Shaping a minibinder against a DUF2642 protein

The starting design is a helical minibinder of 88 residues that finds no dependable placement on its target, a DUF2642 domain-containing protein from Bacillaceae. Every structure here is a computed model of target and binder together, and every binding outcome is a prediction drawn from such models.

Target sequence: MTKEIKIDNKKGGKKMNYDLFIVLSGLLGRTVTVSTDFAPVTGILSSIQFDYIVINEAAGTVVFVPTLAINSVREPI

Starting binder: SAEVLKKLLARTEKLVDKVDNGEPDQKGLVKTADDIIKAAKNPEDKKKAEEVKKIIEEMAKVGNNDKDKLIELAEDDIPIVLDMLNAQ

Each candidate alters the template, meaning the best design so far, and replaces it only if predicted to bind more tightly. Residues belong to the binder unless marked as the target's.

Candidate 1. Problem: What follows from E to N at position 13, in helix 1, and P to R at position 79, in helix 4? Solution: The candidate is predicted to bind more tightly and becomes the template. A definite pose appears, with N13 against target Y18 and I22, and R79 against target F50. Removing proline may steady the helix, though either change could be responsible.

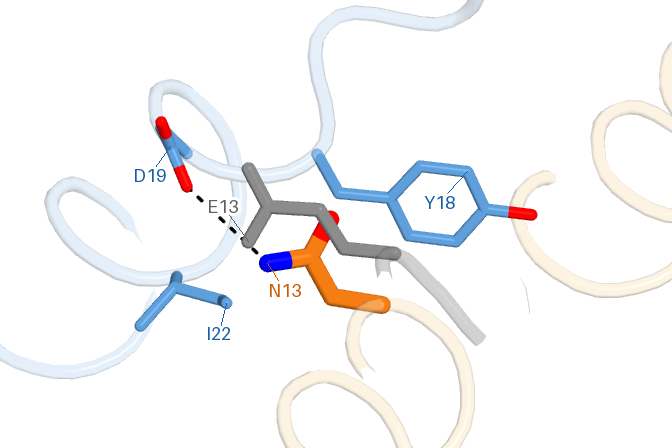
E to N at position 13 near target Y18, D19 and I22, with the old side chain gray, the new one orange and target residues blue. The close-ups each come from a single predicted structure, whose polar contacts are dashed; only those that persist from model to model count as bonds in the text.

Candidate 2. Problem: What about L to F at position 85 and N to Y at position 86, late in helix 4? Solution: Predicted binding is far weaker, with no reliable pose. In the template, N86 rests on target S47 and I48 and hydrogen-bonds to the latter's backbone, which a bulky ring probably cannot reproduce.

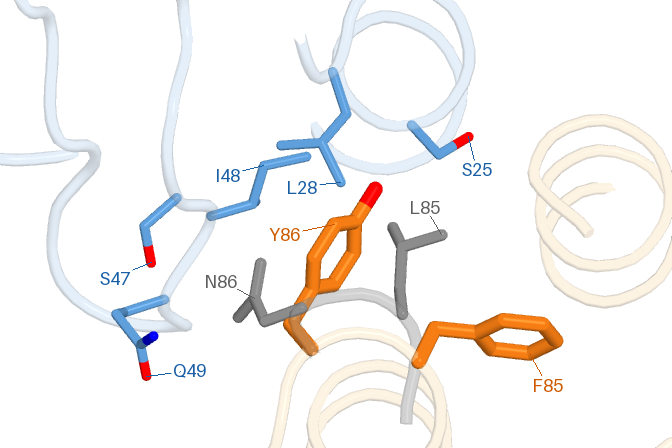
L to F at position 85 and N to Y at position 86, overlaid on the template's pose near target S25, L28 and I48.

Candidate 3. Problem: How do E to L at position 75, also in helix 4, and N to T at position 86 fare? Solution: This design is expected to bind far more weakly, and its placement becomes uncertain. It gives up both the glutamate lying against target M16 and F50 and the asparagine that reaches the target backbone.

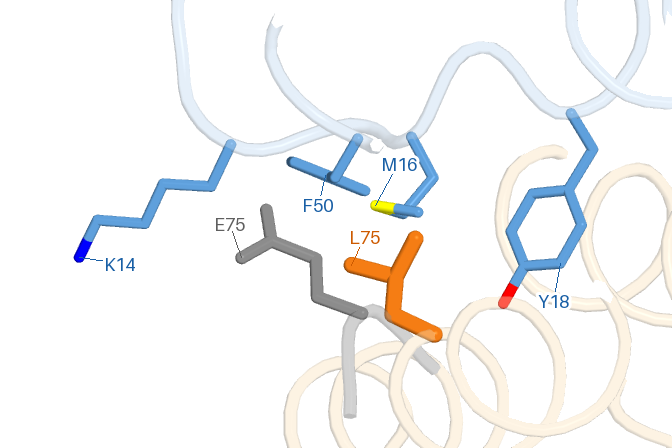
E to L at position 75, overlaid on the template's pose near target M16, Y18 and F50.

Candidate 4. Problem: What do A to R at position 10 and N to Y at position 13 do in helix 1? Solution: The candidate is predicted to bind more weakly. R10 meets target I22, while Y13 keeps only target Y18. I78 and L82 lose target F21 and I48 respectively, suggesting that bulk on helix 1 unseats helix 4.

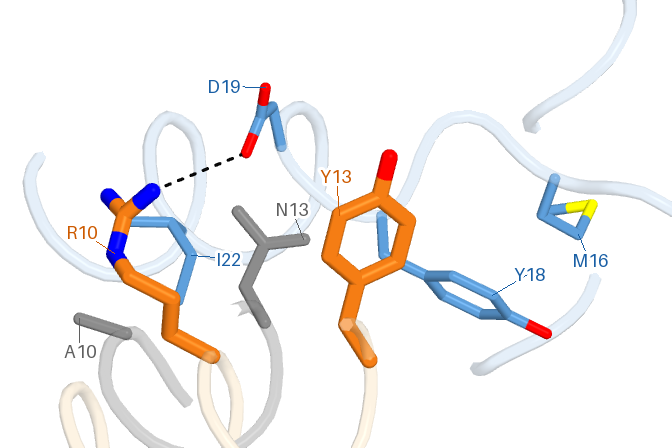
A to R at position 10 and N to Y at position 13, near target Y18 and I22.

Candidate 5. Problem: What comes of D to Y at position 68, in helix 4, with N to A at position 86? Solution: Much weaker binding is predicted, without a settled pose. D68 has no lasting target contact to lose, so suspicion falls on alanine, which lacks asparagine's hydrogen-bonding amide.

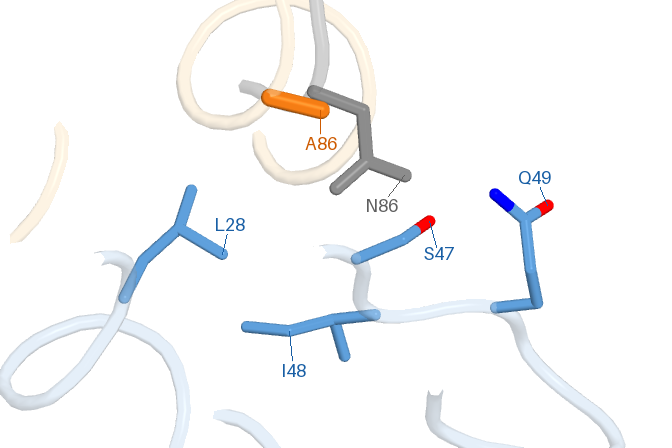
N to A at position 86, overlaid on the template's pose near target S47 and I48.

Candidate 6. Problem: What if N to Y at position 13 accompanies A to L at position 74? Solution: The design is predicted to bind more weakly and cannot be placed with confidence. A74, in helix 4, only grazes target M16 and Y18, and N13 meets that same tyrosine, so larger side chains may crowd it.

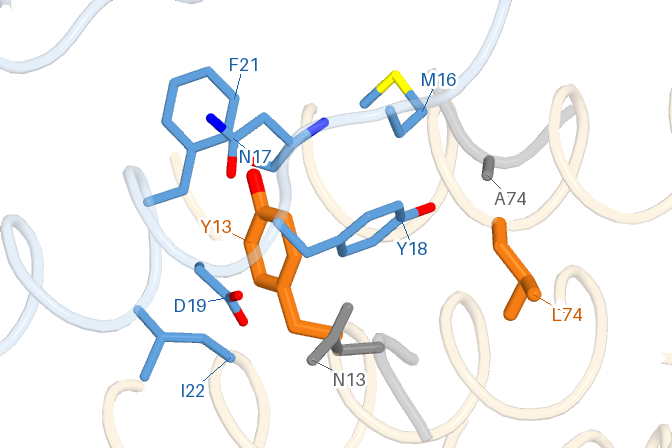
N to Y at position 13 and A to L at position 74, overlaid on the template's pose near target M16, Y18 and I22.

Candidate 7. Problem: Where do D to N at position 17, in helix 1, and E to D at position 72, in helix 4, lead? Solution: Tighter binding is predicted, and both changes carry forward. Neither position steadily touches the target before or after, so direct contacts do not explain this. Elsewhere, K6 and L9 gain target I22, L9 also gains target Y18, and D20 loses its salt bridge to target K15.

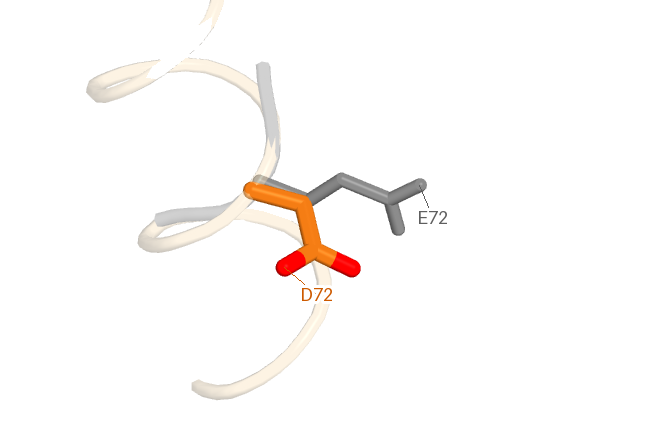
E to D at position 72, with no target residue near enough to draw.

Candidate 8. Problem: How does the template take K to N at position 6, early in helix 1, and E to Y at position 75? Solution: The result is expected to bind far more weakly, with no clear pose. K6 lies against target I22 and E75 against target F50 in the template. Asparagine may be too short for the first role, or tyrosine too bulky for the second.

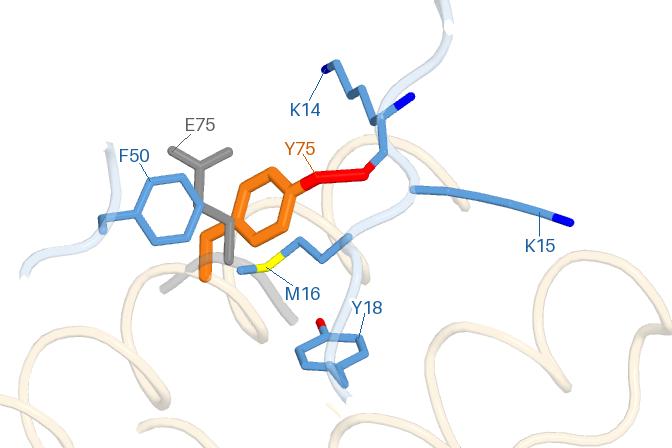
E to Y at position 75, near target M16, Y18 and F50.

Candidate 9. Problem: What about N to V at position 13 and L to R at position 85? Solution: This candidate is predicted to bind far more tightly and becomes the template. V13 gives up asparagine's hydrogen bond to target D19 but nestles against target Y18, D19 and I22, a patch that seems to suit a compact nonpolar group. R85 hydrogen-bonds to the side chain and backbone of target S25. Meanwhile N17 bonds to target D19, and A10 replaces K6 and L9 on target I22.

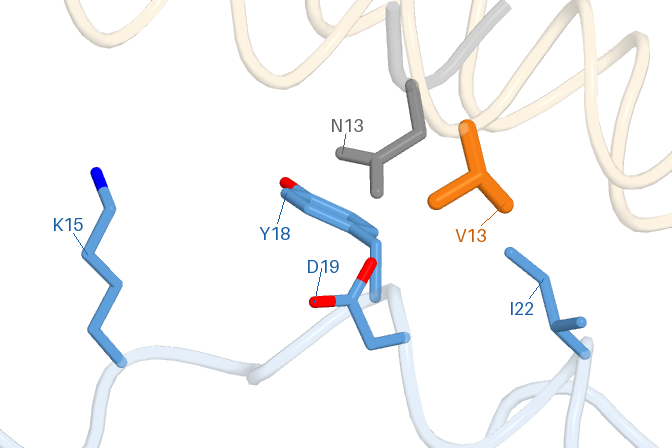
N to V at position 13, near target Y18, D19 and I22.

Candidate 10. Problem: What follows from E to I at position 3, in helix 1, and R to L at position 85? Solution: Predicted binding is tighter, and both changes stay. I3 has no steady target contact, and L85 merely brushes target S25 and L28, so the contacts leave the gain unexplained. Arginine's hydrogen bonds appear dispensable, which points toward V13 as the source of the previous gain.

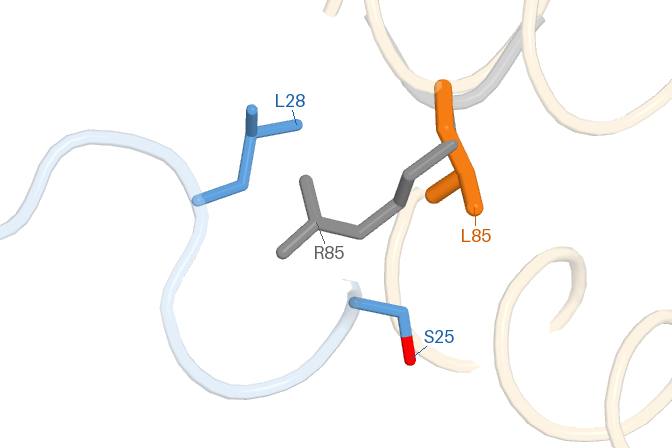
R to L at position 85, near target S25 and L28.

Candidate 11. Problem: How do D to N at position 20, in helix 1, and N to E at position 86 fare? Solution: The design is predicted to bind more weakly. Position 20 stays at the fringe of the interface. E86 keeps a hydrogen bond to target S47 but loses target I48, plausibly because a carboxylate cannot donate a hydrogen bond to the backbone as an amide can.

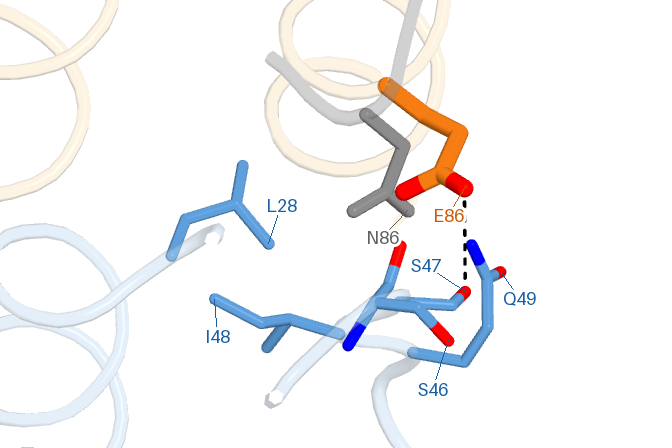
N to E at position 86, near target S47 and I48.

Candidate 12. Problem: What happens with K to L at position 6 and E to L at position 75? Solution: Modeled binding is far weaker, and the pose is uncertain. In this template K6 rests on target S25, while E75 lies against target Y18 and F50 and hydrogen-bonds to the tyrosine. Leucine offers nonpolar surface but cannot supply that bond.

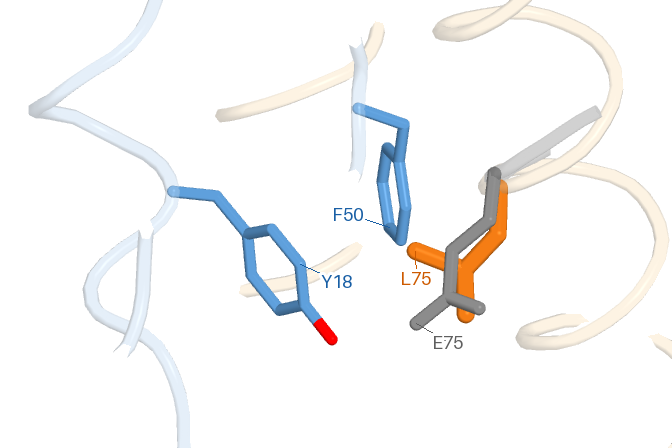
E to L at position 75, near target Y18 and F50.

Candidate 13. Problem: What of V to Q at position 13 with D to E at position 83, in helix 4? Solution: This candidate is predicted to bind much more weakly. Q13 leaves target I22 and hydrogen-bonds to target D19 in place of N17, while E75 loses target Y18. Position 83 loses only a faint touch on target Q49, so glutamine seems the likelier cause.

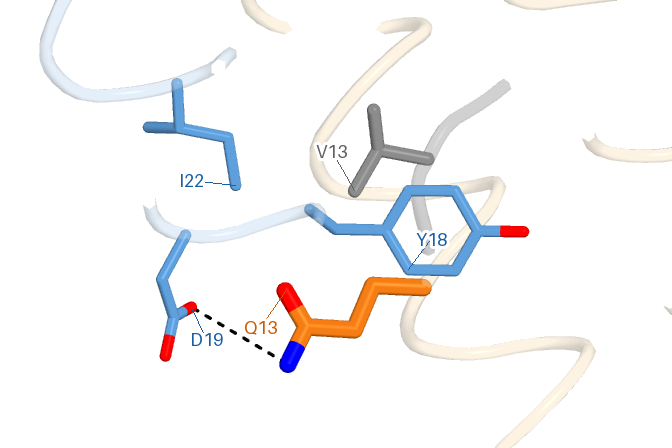
V to Q at position 13, near target Y18, D19 and I22.

Candidate 14. Problem: Where do E to W at position 75 and L to M at position 82, both in helix 4, lead? Solution: Far weaker binding is predicted, with no trustworthy placement. L82 sits among target F21, I48 and Q49, where its branched shape may fit better than methionine. Tryptophan also removes the carboxylate that bonds to target Y18.

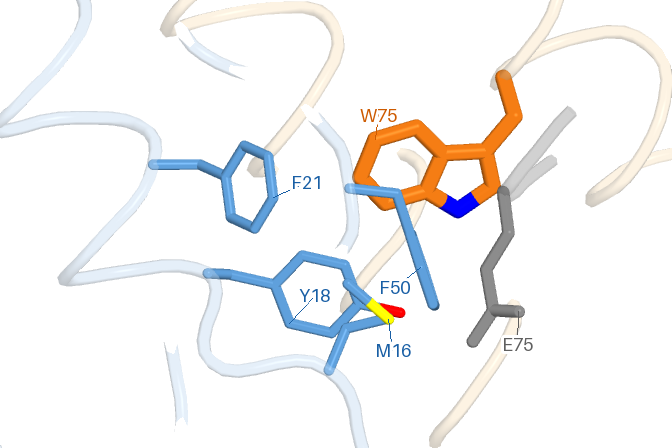
E to W at position 75, near target Y18, F21 and F50.

Candidate 15. Problem: What if L to V at position 9, in helix 1, joins E to F at position 75? Solution: The design is expected to bind far more weakly. V9 touches target S25 instead of F21, and F75 keeps target F50 but trades target Y18 for K15 and M16. I78 also loses target F21, so the new contacts apparently come at the expense of the central packing.

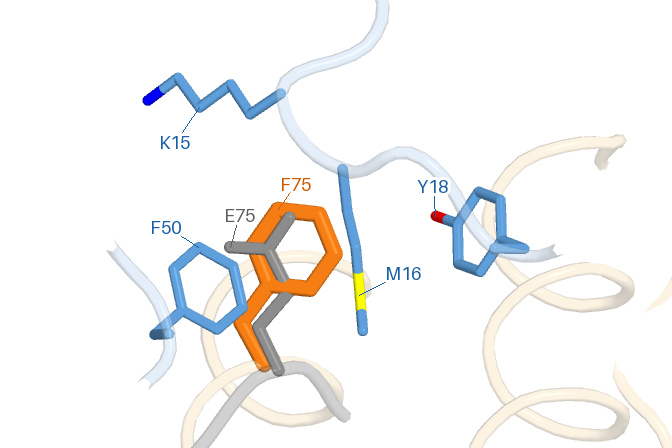
E to F at position 75, near target K15, M16, Y18 and F50.

Candidate 16. Problem: What do L to S at position 85 and N to T at position 86 bring? Solution: Predicted binding weakens greatly. S85 only skims target L28. T86 still touches target S47 but makes neither of asparagine's hydrogen bonds, suggesting that polarity without the same reach is insufficient.

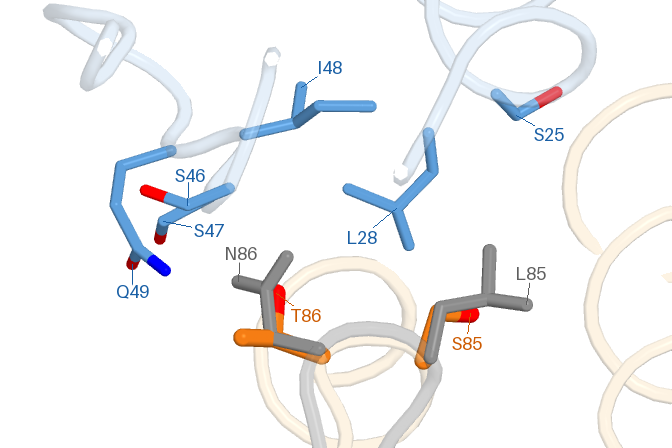
L to S at position 85 and N to T at position 86, near target L28, S47 and I48.

Candidate 17. Problem: How about D to Y at position 20 and L to W at position 82? Solution: The candidate is predicted to bind far more weakly and has no settled position. D20 hardly reaches target K15 and Y18, whereas L82 is well enclosed, so tryptophan may overfill the space between target F21 and I48.

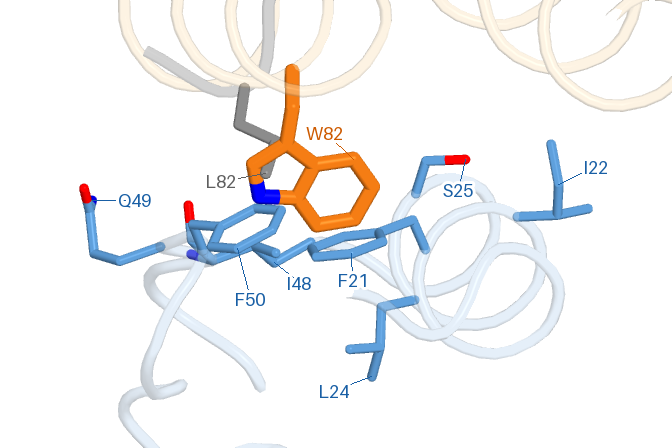
L to W at position 82, near target F21, I48 and Q49.

Candidate 18. Problem: What comes of V to L at position 13 and V to K at position 16, a helical turn apart? Solution: Much weaker binding is expected. L13 exchanges target I22 for M16 and F21, and K16 meets target M16 instead of Y18. N17 and E75 lose their hydrogen bonds, and K67 approaches the like-charged target K14. The longer side chains seem to shift the binder.

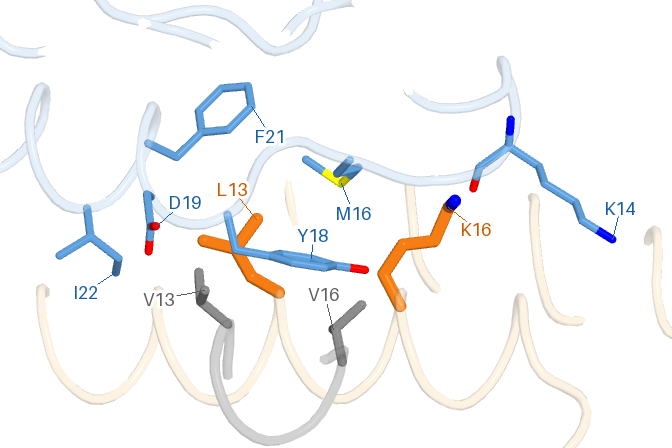
V to L at position 13 and V to K at position 16, near target M16, Y18 and F21.

Candidate 19. Problem: What happens with K to L at position 6 and L to F at position 9? Solution: This design is predicted to bind far more weakly. L6 adds target L28 and F9 adds target S25, but A10 loses target I22, and the hydrogen bonds from N17 and E75 disappear. The extra nonpolar contact apparently does not repay those losses.

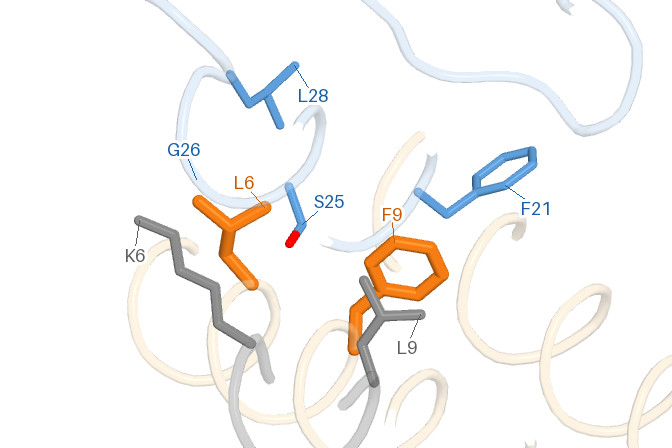
K to L at position 6 and L to F at position 9, near target F21, S25 and L28.

The best design overall is candidate 10, which has a confident modeled interface and is predicted to bind far more tightly than the start. It carries E to I at position 3, E to V at position 13, D to N at position 17, E to D at position 72 and P to R at position 79.

Final binder: SAIVLKKLLARTVKLVNKVDNGEPDQKGLVKTADDIIKAAKNPEDKKKAEEVKKIIEEMAKVGNNDKDKLIDLAEDDIRIVLDMLNAQ

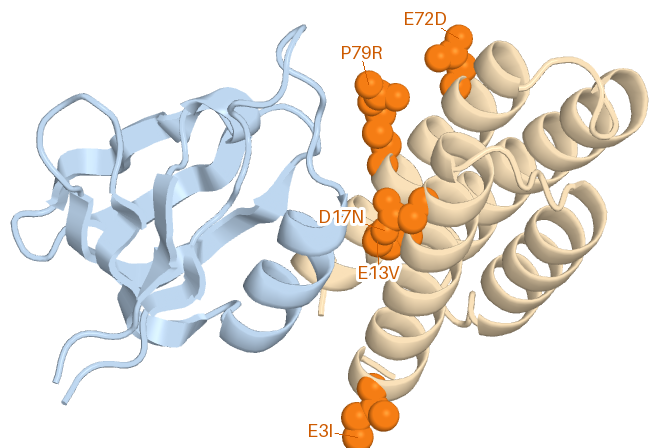
The whole final complex, with the target pale blue, the binder pale orange and side chains that differ from the start as orange spheres.

What, then, does this target want? Along helix 1, the predictions favor modest nonpolar side chains facing the target's helix: L9 on target F21, A10 on target I22, V13 between target Y18 and I22, and V16 on target Y18. At either side, K6 rests on target S25 and the amide of N17 bonds to target D19.

Along helix 4, they favor glutamate at position 75 to hydrogen-bond with target Y18, branched nonpolar I78 and L82 against target F21, and arginine's long chain at position 79 against target F50. Asparagine is preferred at position 86, where it reaches target S47 and the backbone of target I48.

Because the changes come in pairs, these individual preferences remain inferences. Still, every candidate replacing E75, L82 or N86 is predicted to bind more weakly. The predictions favor keeping those residues, avoiding side chains larger than valine at position 13, and declining extra hydrophobic bulk that costs the interface its hydrogen bonds.